Side-chain edits in a nanobody modelled against a phosphopantetheine-binding protein

The target was a phosphopantetheine-binding protein from the Terrabacteria group, possibly a single domain of it: MNIPANTDAVRAYERLLVGLARAAGRQEQDRVLIETPLRDLGFESVSLVALYGAVERALGMEWSETVPQEALRSIAAMAVYLAETEGMPS

The starting nanobody, numbered sequentially rather than by an antibody scheme, was: QVQLVESGGGLVQAGGSLRLSCTASGRTSGNYLTAWFRQAPGKERDRVSAINYNGLITWYHDSVKGRFTISRDNAKNTVYLQMNSLKPEDTAVYYCAAKRGYNIFNPEPYDYWGQGTQVTVSS

Here is the predicted structure of the unmutated complex.
């Protein structure tokens, strides 16, 4: 069941995802473009899987097999998705 | 099942500090969110702060930001609430609560509750 996202939750997940993206070495600038598709930030199959796994470990969750492709497109989209879902504890 | 026990409450003068502890026992395996709630007489119970299972994500109610810090030590199965610059309006019974999940911003009910510890801040 989804819950309405609030601004605090979205911002917190954006900060987490920016940190994880920087750790993956995909952004050389201090500012990460949260609206830019991850593939345009240099993520590809291996680095995307690594990022998704890093999110799972940071949150203690598992991505749903039914997660919409649009939710995984950018940091901003992922943040909204994470803020709106209950999550599945691992 | 999980049992939670709070400690560290007491009487303190305004401007003072206290550290609350919430120690979990029982089936503590799994990824638990932990939160501190407080309830003053005649008031509803409000969430004060929350922390995810490994401590990477925290949340604070606006009334306590900058004064309270939540943390955890998973080797001890304990979550802490460091309360600094205490005000009389912080007087309440403080409860720790836990639920499984990842989304600490979701206010939906927590499954396990301690019995509470009294914090009284005198002026």
């Amino acid at each position: 069941m989804n819950i309405p996202a609030n601004t605090d939750a979205v911002r917190a997940y954006e900060r987490l995802l920016v940190g994880l993206a920087r750790a993956a070495g995909r952004q050389e600038q201090d500012r990460v473009l949260i609206e830019t598709p991850l593939r345009d930030l240099g993520f590809e199959s291996v680095s995307l899987v690594a990022l998704y796994g890093a999110v799972e470990r940071a949150l203690g969750m598992e991505w749903s097999e039914t997660v919409p492709q649009e939710a995984l497109r950018s940091i901003a989209a992922m943040a909204v998705y994470l803020a709106e879902t209950e999550g599945m504890p691992s | 099942q999980v049992q939670l026990v709070e400690s560290g409450g007491g009487l303190v003068q305004a401007g003072g500090s206290l550290r609350l502890s919430c120690t979990a026992s029982g089936r503590t395996s799994g990824n638990y969110l932990t939160a501190w709630f407080r309830q003053a007489p005649g008031k509803e119970r409000d969430r004060v702060s929350a922390i995810n299972y490994n401590g990477l994500i925290t949340w604070y109610h606006d009334s306590v930001k900058g004064r309270f810090t939540i943390s955890r030590d998973n080797a001890k199965n304990t979550v802490y609430l460091q309360m600094n610059s205490l005000k009389p309006e912080d007087t309440a019974v403080y409860y720790c609560a836990a639920k499984r999940g990842y989304n600490i911003f979701n206010p939906e009910p927590y499954d396990y509750w301690g019995q509470g510890t009294q914090v009284t801040v005198s002026s």

Every structure and every effect on binding described here was predicted by computer, not measured.

The first candidate carried Tyr102→Trp in the nanobody's CDR3, and computed binding went up. Tyrosine had lain among the target's Tyr13, Leu59, Met61, Leu82, Thr85, Glu86 and Gly87, hydrogen-bonding to Leu82 and Thr85. Tryptophan gave up those bonds and the Glu86 contact but kept the other neighbours, suggesting that this largely nonpolar site valued a broad ring over a hydroxyl. The candidate became the working design.

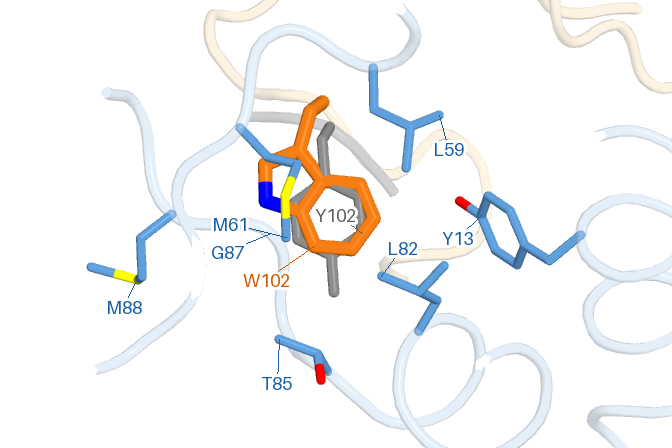
Tyr102→Trp, with the old side chain gray, the new one orange, and target residues including Tyr13, Leu59, Met61 and Leu82 blue. Each close-up shows one of several predicted models, with close polar atoms joined by dashes; the description keeps to bonds found in a majority of the models.

With Asn31→Leu/Leu56→Gly/Asn103→Phe/Phe105→Ile, computed binding went down sharply, and no reliable complex emerged. The edits removed the nanobody's Asn103, which had hydrogen-bonded to target Tyr13 and the backbone of Leu82 and Thr85, and its Phe105 ring, which had covered the target helix from Asp8 to Tyr13. Contacts with target Gly60 and Ala58 were also at stake, so no single edit could be blamed.

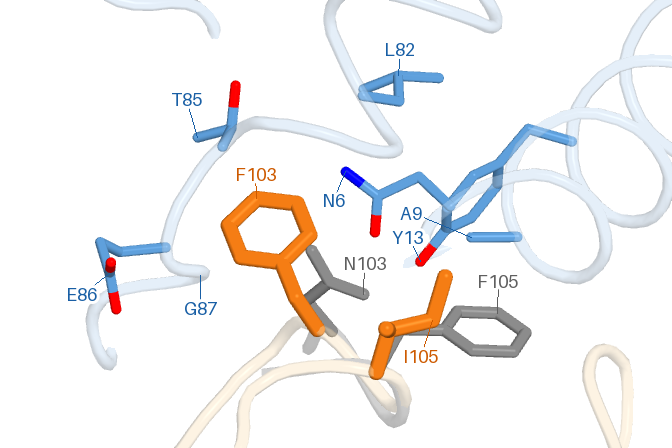
Asn103→Phe/Phe105→Ile laid onto the earlier pose, near target Ala9, Tyr13, Leu82 and Thr85.

Tyr53→Lys/Asn54→Ile/Arg100→Lys/Ile104→Gly sent computed binding far down and left the placement uncertain. In CDR2, Tyr53 and Asn54 had hydrogen-bonded to the backbone of target Arg57 and Ala58. Isoleucine has no side-chain donor and lysine no ring, which may have undone this grip, though the CDR3 edits could also have contributed.

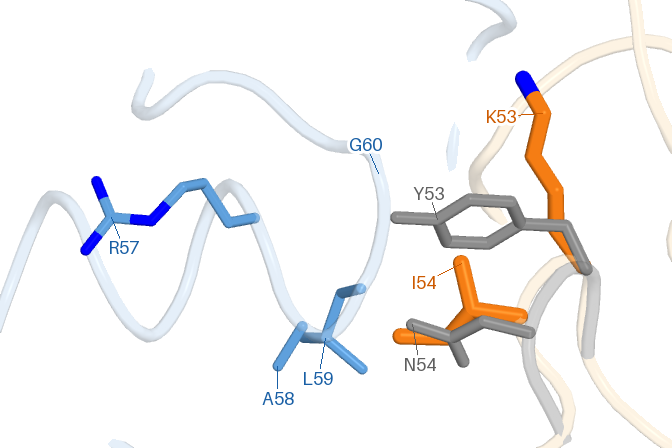
Tyr53→Lys/Asn54→Ile laid onto the earlier pose, beside target Arg57 to Gly60.

Computed binding went up with Ile104→Pro in CDR3. Both side chains only grazed target Tyr13, so direct contact explained little; proline may have steadied the loop by restricting its backbone. Elsewhere, framework Lys65 gained a salt bridge to target Asp8, while framework Asp62 came close to that same negative charge. The proline joined the working design.

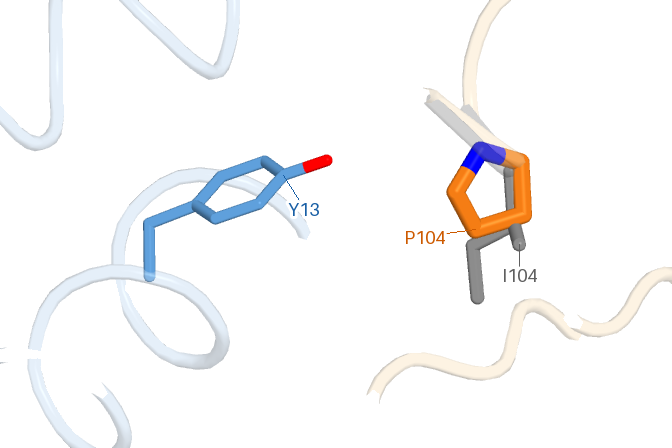
Ile104→Pro beside target Tyr13.

The CDR1 edit Asn31→Lys brought computed binding down steeply. Asparagine had hydrogen-bonded to the backbone of target Gly60, whereas lysine found no lasting partner and the nanobody shifted position. In this background, the short polar side chain apparently helped fix the pose.

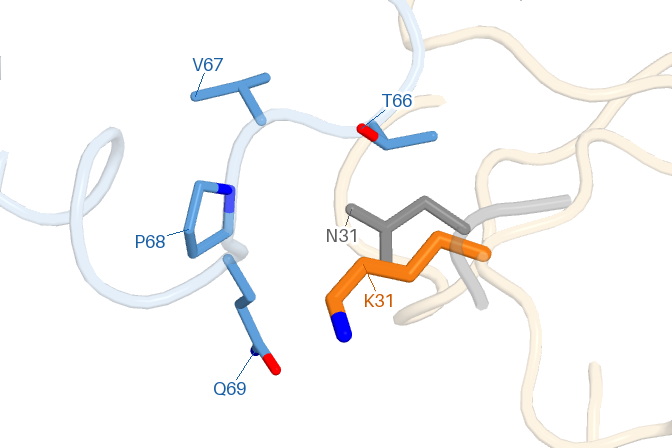
Asn31→Lys, with the old nanobody laid onto the new pose, near target Thr66 to Gln69.

For Tyr53→Gln/Asn103→Leu/Phe105→Gly/Asn106→Ile, computed binding went a long way down, with no dependable pose. The nanobody lost the rings that had met target Leu59 and Gly60 and the Asp8 to Tyr13 helix. Nonpolar side chains also replaced the asparagines that had bonded to target Tyr13, Leu82, Thr85 and Glu86, so shape and polar pairing probably suffered together.

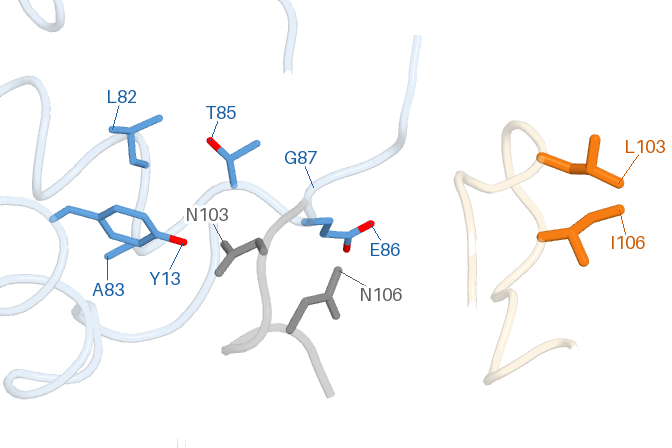
Asn103→Leu/Asn106→Ile laid onto the earlier pose, near target Tyr13, Leu82, Thr85 and Glu86.

Under Tyr53→Thr/Asn54→Met/Trp102→Ser/Phe105→Arg, computed binding went down heavily and the model could not settle on a complex. Serine was probably too small for the tryptophan's site around target Leu59, Met61 and Leu82, and arginine offered a charge to the nonpolar surface of target Ala9 and Ala12. The CDR2 side chains that had bonded to the target backbone were gone too.

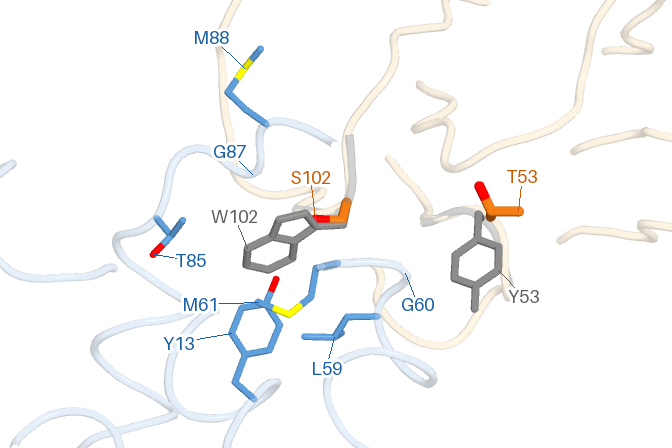
Trp102→Ser/Tyr53→Thr laid onto the earlier pose, near target Tyr13, Leu59, Gly60 and Met61.

Arg100→Glu, in CDR3, drove computed binding far down, and no trustworthy pose remained. Arginine had only brushed target Ser90, so lost contacts did not explain the result. One possibility was that the new negative charge, added to the nanobody's Glu108, was unwelcome in the region of target Glu86.

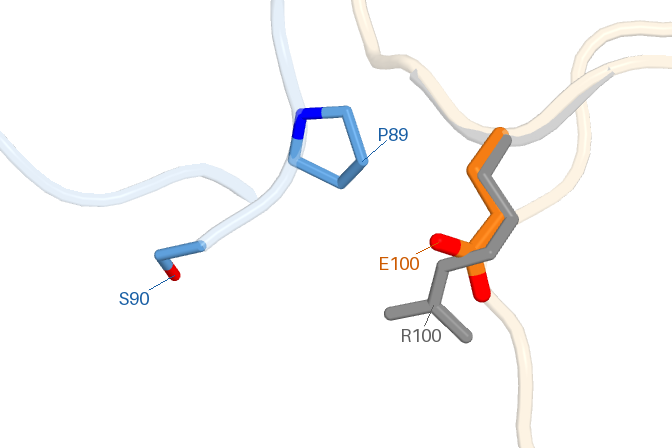
Arg100→Glu laid onto the earlier pose, near target Pro89 and Ser90.

The reversion Trp102→Tyr made computed binding go down. Tyrosine hydrogen-bonded to the backbone of target Thr85 but no longer lay against target Tyr13, and the nanobody's Phe105 lost that contact as well. New hydrogen bonds elsewhere did not compensate, which again pointed to the value of the larger ring.

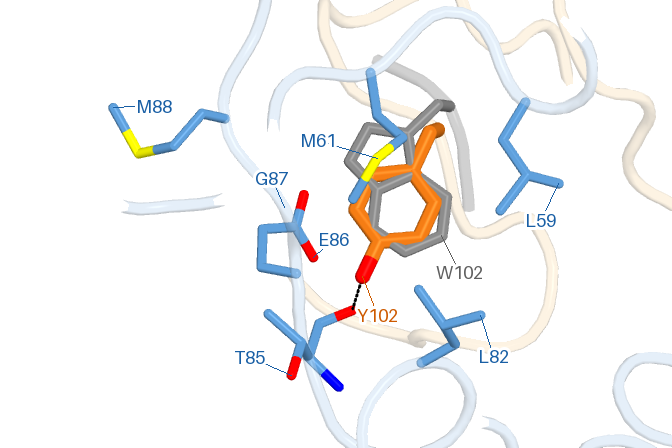
Trp102→Tyr among target Leu59, Met61, Leu82 and Thr85.

After Phe105→Tyr in CDR3, computed binding went down drastically and the pose became unreliable. Phenylalanine had rested on target Asp8, Ala9, Ala12 and Tyr13. Since only a hydroxyl was added, the likely reading was a close fit, with no room or hydrogen-bond partner for it.

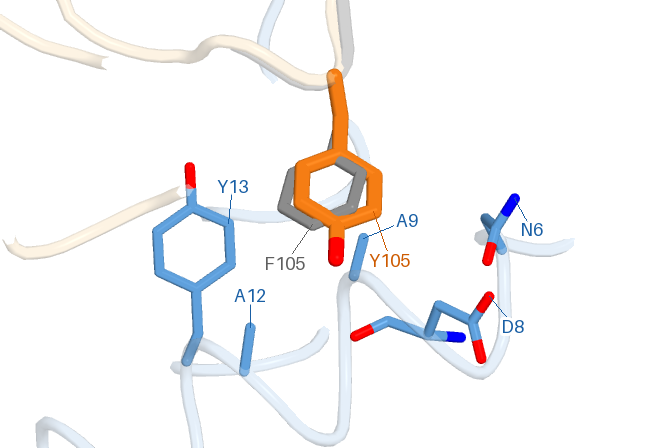
Phe105→Tyr laid onto the earlier pose, near target Asp8, Ala9, Ala12 and Tyr13.

Computed binding went down with the CDR2 edit Leu56→Phe. Both residues leaned on target Ala58, so the added bulk brought no new partner. The contacts did not explain the decline itself.

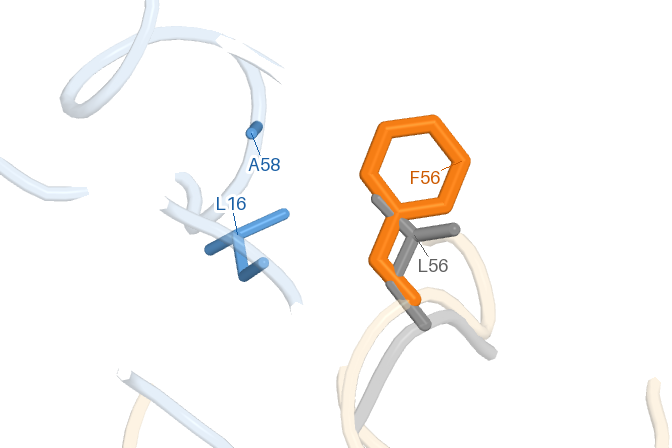
Leu56→Phe near target Leu16 and Ala58.

Asn31→Lys/Lys99→Arg/Glu108→Val left computed binding about level, and the working design stayed as it was. Lys31 only skimmed target Gly60 and Ser90. In CDR3, however, Arg99 formed a salt bridge with target Glu86 where lysine had made no stable contact, and Val108 removed a negative charge from beside it. Together these edits appeared to offset the cost that Lys31 had shown alone.

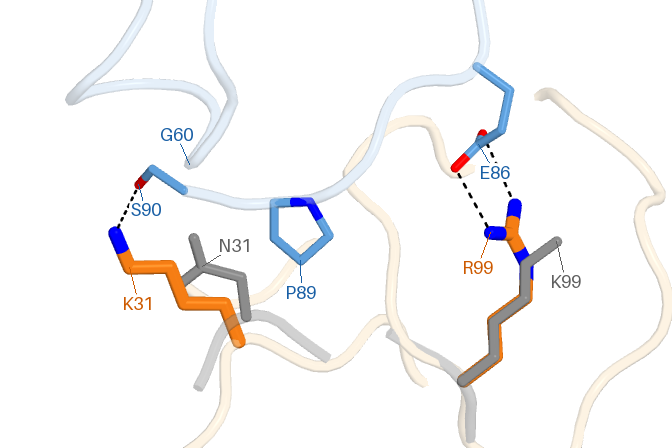
Asn31→Lys/Lys99→Arg with target Gly60, Glu86, Pro89 and Ser90.

With Trp102→His, computed binding went down. Histidine hydrogen-bonded to the backbone of target Thr85 and still met Tyr13, Leu59 and Met61, but fell away from Leu82. The nanobody's neighbouring Asn103 lost its bonds to target Tyr13 and Leu82. A smaller, more polar ring seemed to fill the site less well.

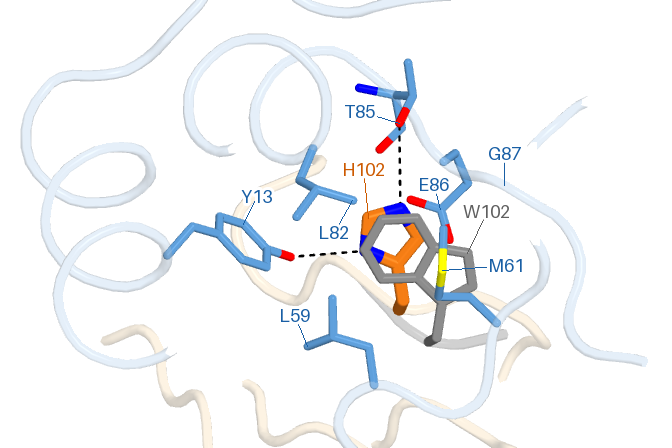
Trp102→His among target Tyr13, Leu59, Met61, Leu82 and Thr85.

Ile57→Leu/Lys99→Arg/Glu108→Val took computed binding up, and all three edits entered the working design. In CDR2, Leu57 kept the isoleucine's contacts with target Tyr13 and Leu59. Arg99 now rested against target Met88 instead of forming a salt bridge, and Val108 again removed the like charge near target Glu86. Relief of that repulsion was a plausible contributor, but none of the edits was tested alone.

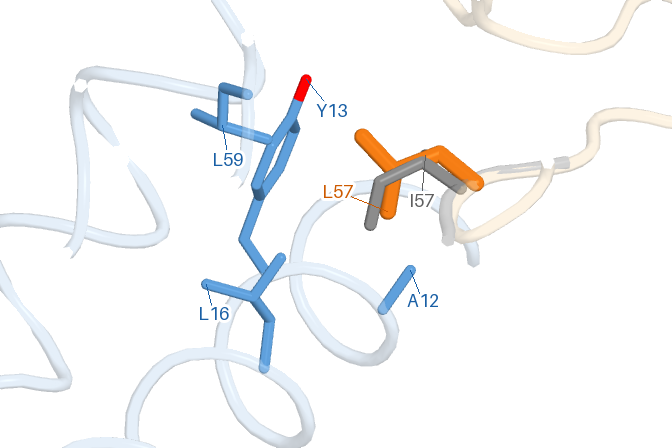
Ile57→Leu near target Ala12, Tyr13, Leu16 and Leu59.

Computed binding went down severely for Asn54→Tyr/Pro104→Glu/Phe105→Ile/Asn106→Gly, which gave no credible pose. The nanobody lost the asparagines that had bonded to the backbone of target Ala58 and Thr85, along with the ring over target Ala9, Ala12 and Tyr13. Removing proline and introducing glycine may also have loosened CDR3.

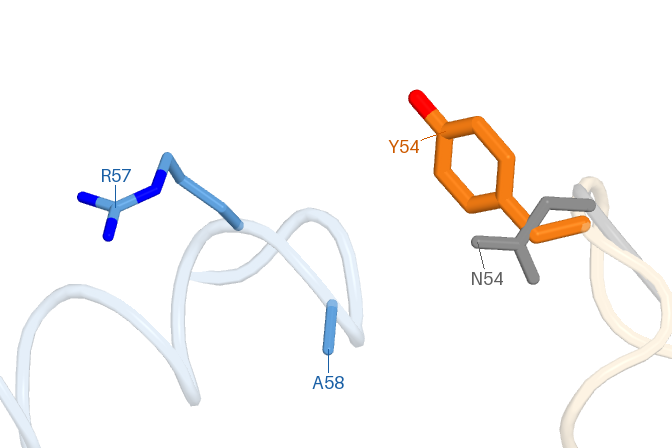
Asn54→Tyr laid onto the earlier pose, beside target Arg57 and Ala58.

Asn31→Lys/Asn54→Ala/Trp102→Tyr also sent computed binding far down. The nanobody's Lys31 and Ala54 lost the asparagines' hydrogen bonds to target Gly60 and Ala58, and its unedited Tyr53 let go of target Arg57 and Gly60. Although Tyr102 bonded to target Leu82, Thr85 and Glu86, this apparently could not make up for a weaker CDR2 grip and a smaller ring.

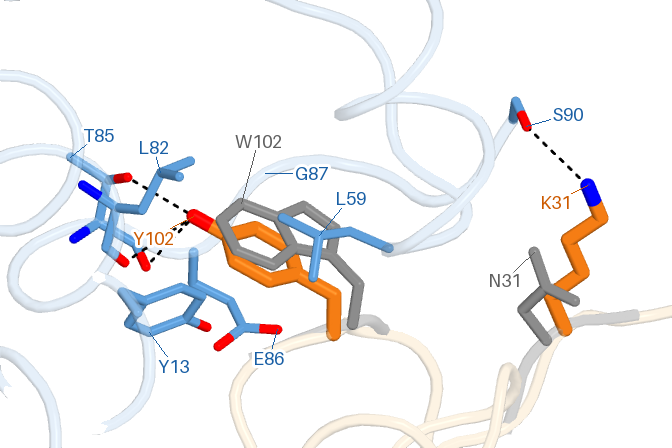
Trp102→Tyr/Asn31→Lys with target Tyr13, Leu59, Leu82, Thr85 and Ser90.

For Tyr53→Gln/Trp102→Tyr/Asn106→His, computed binding went down. Gln53 held none of the tyrosine's contacts with target Arg57, Leu59 and Gly60, and Tyr102 reached only target Leu59, Met61 and Gly87. His106 bonded to the backbone of target Glu84 instead of Thr85, which seemingly did not repay the lost aromatic contact.

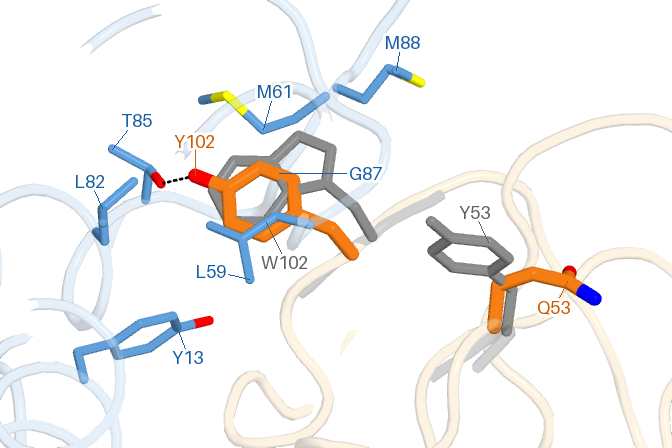
Trp102→Tyr/Tyr53→Gln with target Tyr13, Leu59, Met61 and Leu82.

Asn31→Lys/Leu33→Val/Arg100→Glu/Asn106→Ser moved computed binding up and became the working design. Lys31 lay against target Gly60 without a hydrogen bond, Glu100 took over the arginine's contact with target Pro89, and Ser106 bonded to the backbone of target Glu86 rather than Thr85. Position 33 in CDR1 had no lasting target contact before or after. Lys31 and Glu100 had each been very costly alone in an earlier background. Their opposite charges, or the prior removal of the nanobody's Glu108, may have made them acceptable, but the contacts did not explain the gain.

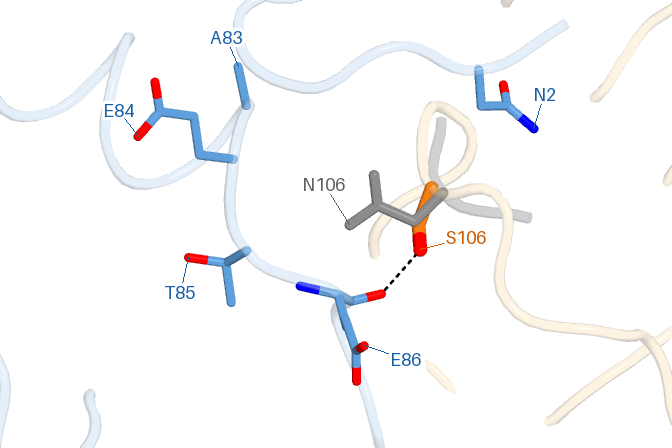
Asn106→Ser near target Ala83 to Glu86.

That candidate was the best overall, with a confidently modelled interface and computed binding far above the start. It carried Asn31→Lys/Leu33→Val/Ile57→Leu/Lys99→Arg/Arg100→Glu/Tyr102→Trp/Ile104→Pro/Asn106→Ser/Glu108→Val, and its sequence was: QVQLVESGGGLVQAGGSLRLSCTASGRTSGKYVTAWFRQAPGKERDRVSAINYNGLLTWYHDSVKGRFTISRDNAKNTVYLQMNSLKPEDTAVYYCAAREGWNPFSPVPYDYWGQGTQVTVSS

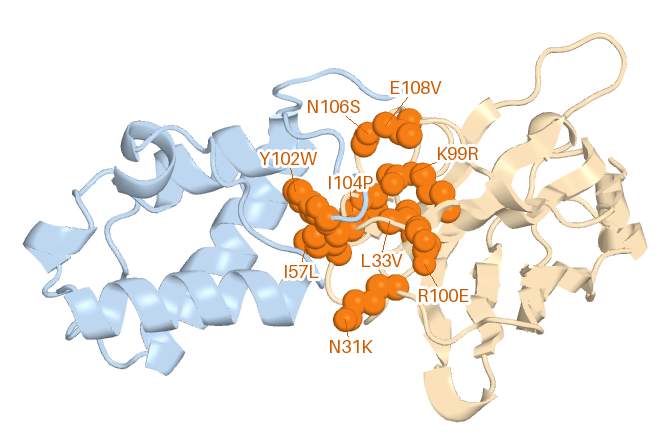
The final complex, with the target pale blue, the nanobody pale orange, and side chains that differ from the start as orange spheres.

For this target, the predictions favoured an interface centred on CDR3. Nanobody position 102 needed a large aromatic side chain among target Tyr13, Leu59, Met61 and Leu82, with tryptophan preferred to tyrosine or histidine. Position 105 called for phenylalanine, without a hydroxyl, over target Ala9, Ala12 and Tyr13, and proline suited position 104 between them. Asn103 and a small polar residue at 106 supplied hydrogen bonds to the target backbone between Leu82 and Glu86. In CDR2, the favoured designs kept Tyr53 and Asn54 against the backbone of target Arg57 and Ala58, with leucines at 56 and 57, although the evidence for positions 53, 54, 57, 103 and 106 came only from combined edits.

The predictions weighed against shrinking the central rings, enlarging the nanobody's Leu56 to phenylalanine, replacing its backbone-binding side chains with nonpolar ones and, more tentatively, keeping a negative charge at 108 near target Glu86. Charge changes at nanobody positions 31 and 100 depended on their surroundings and were favoured only in combination with other edits.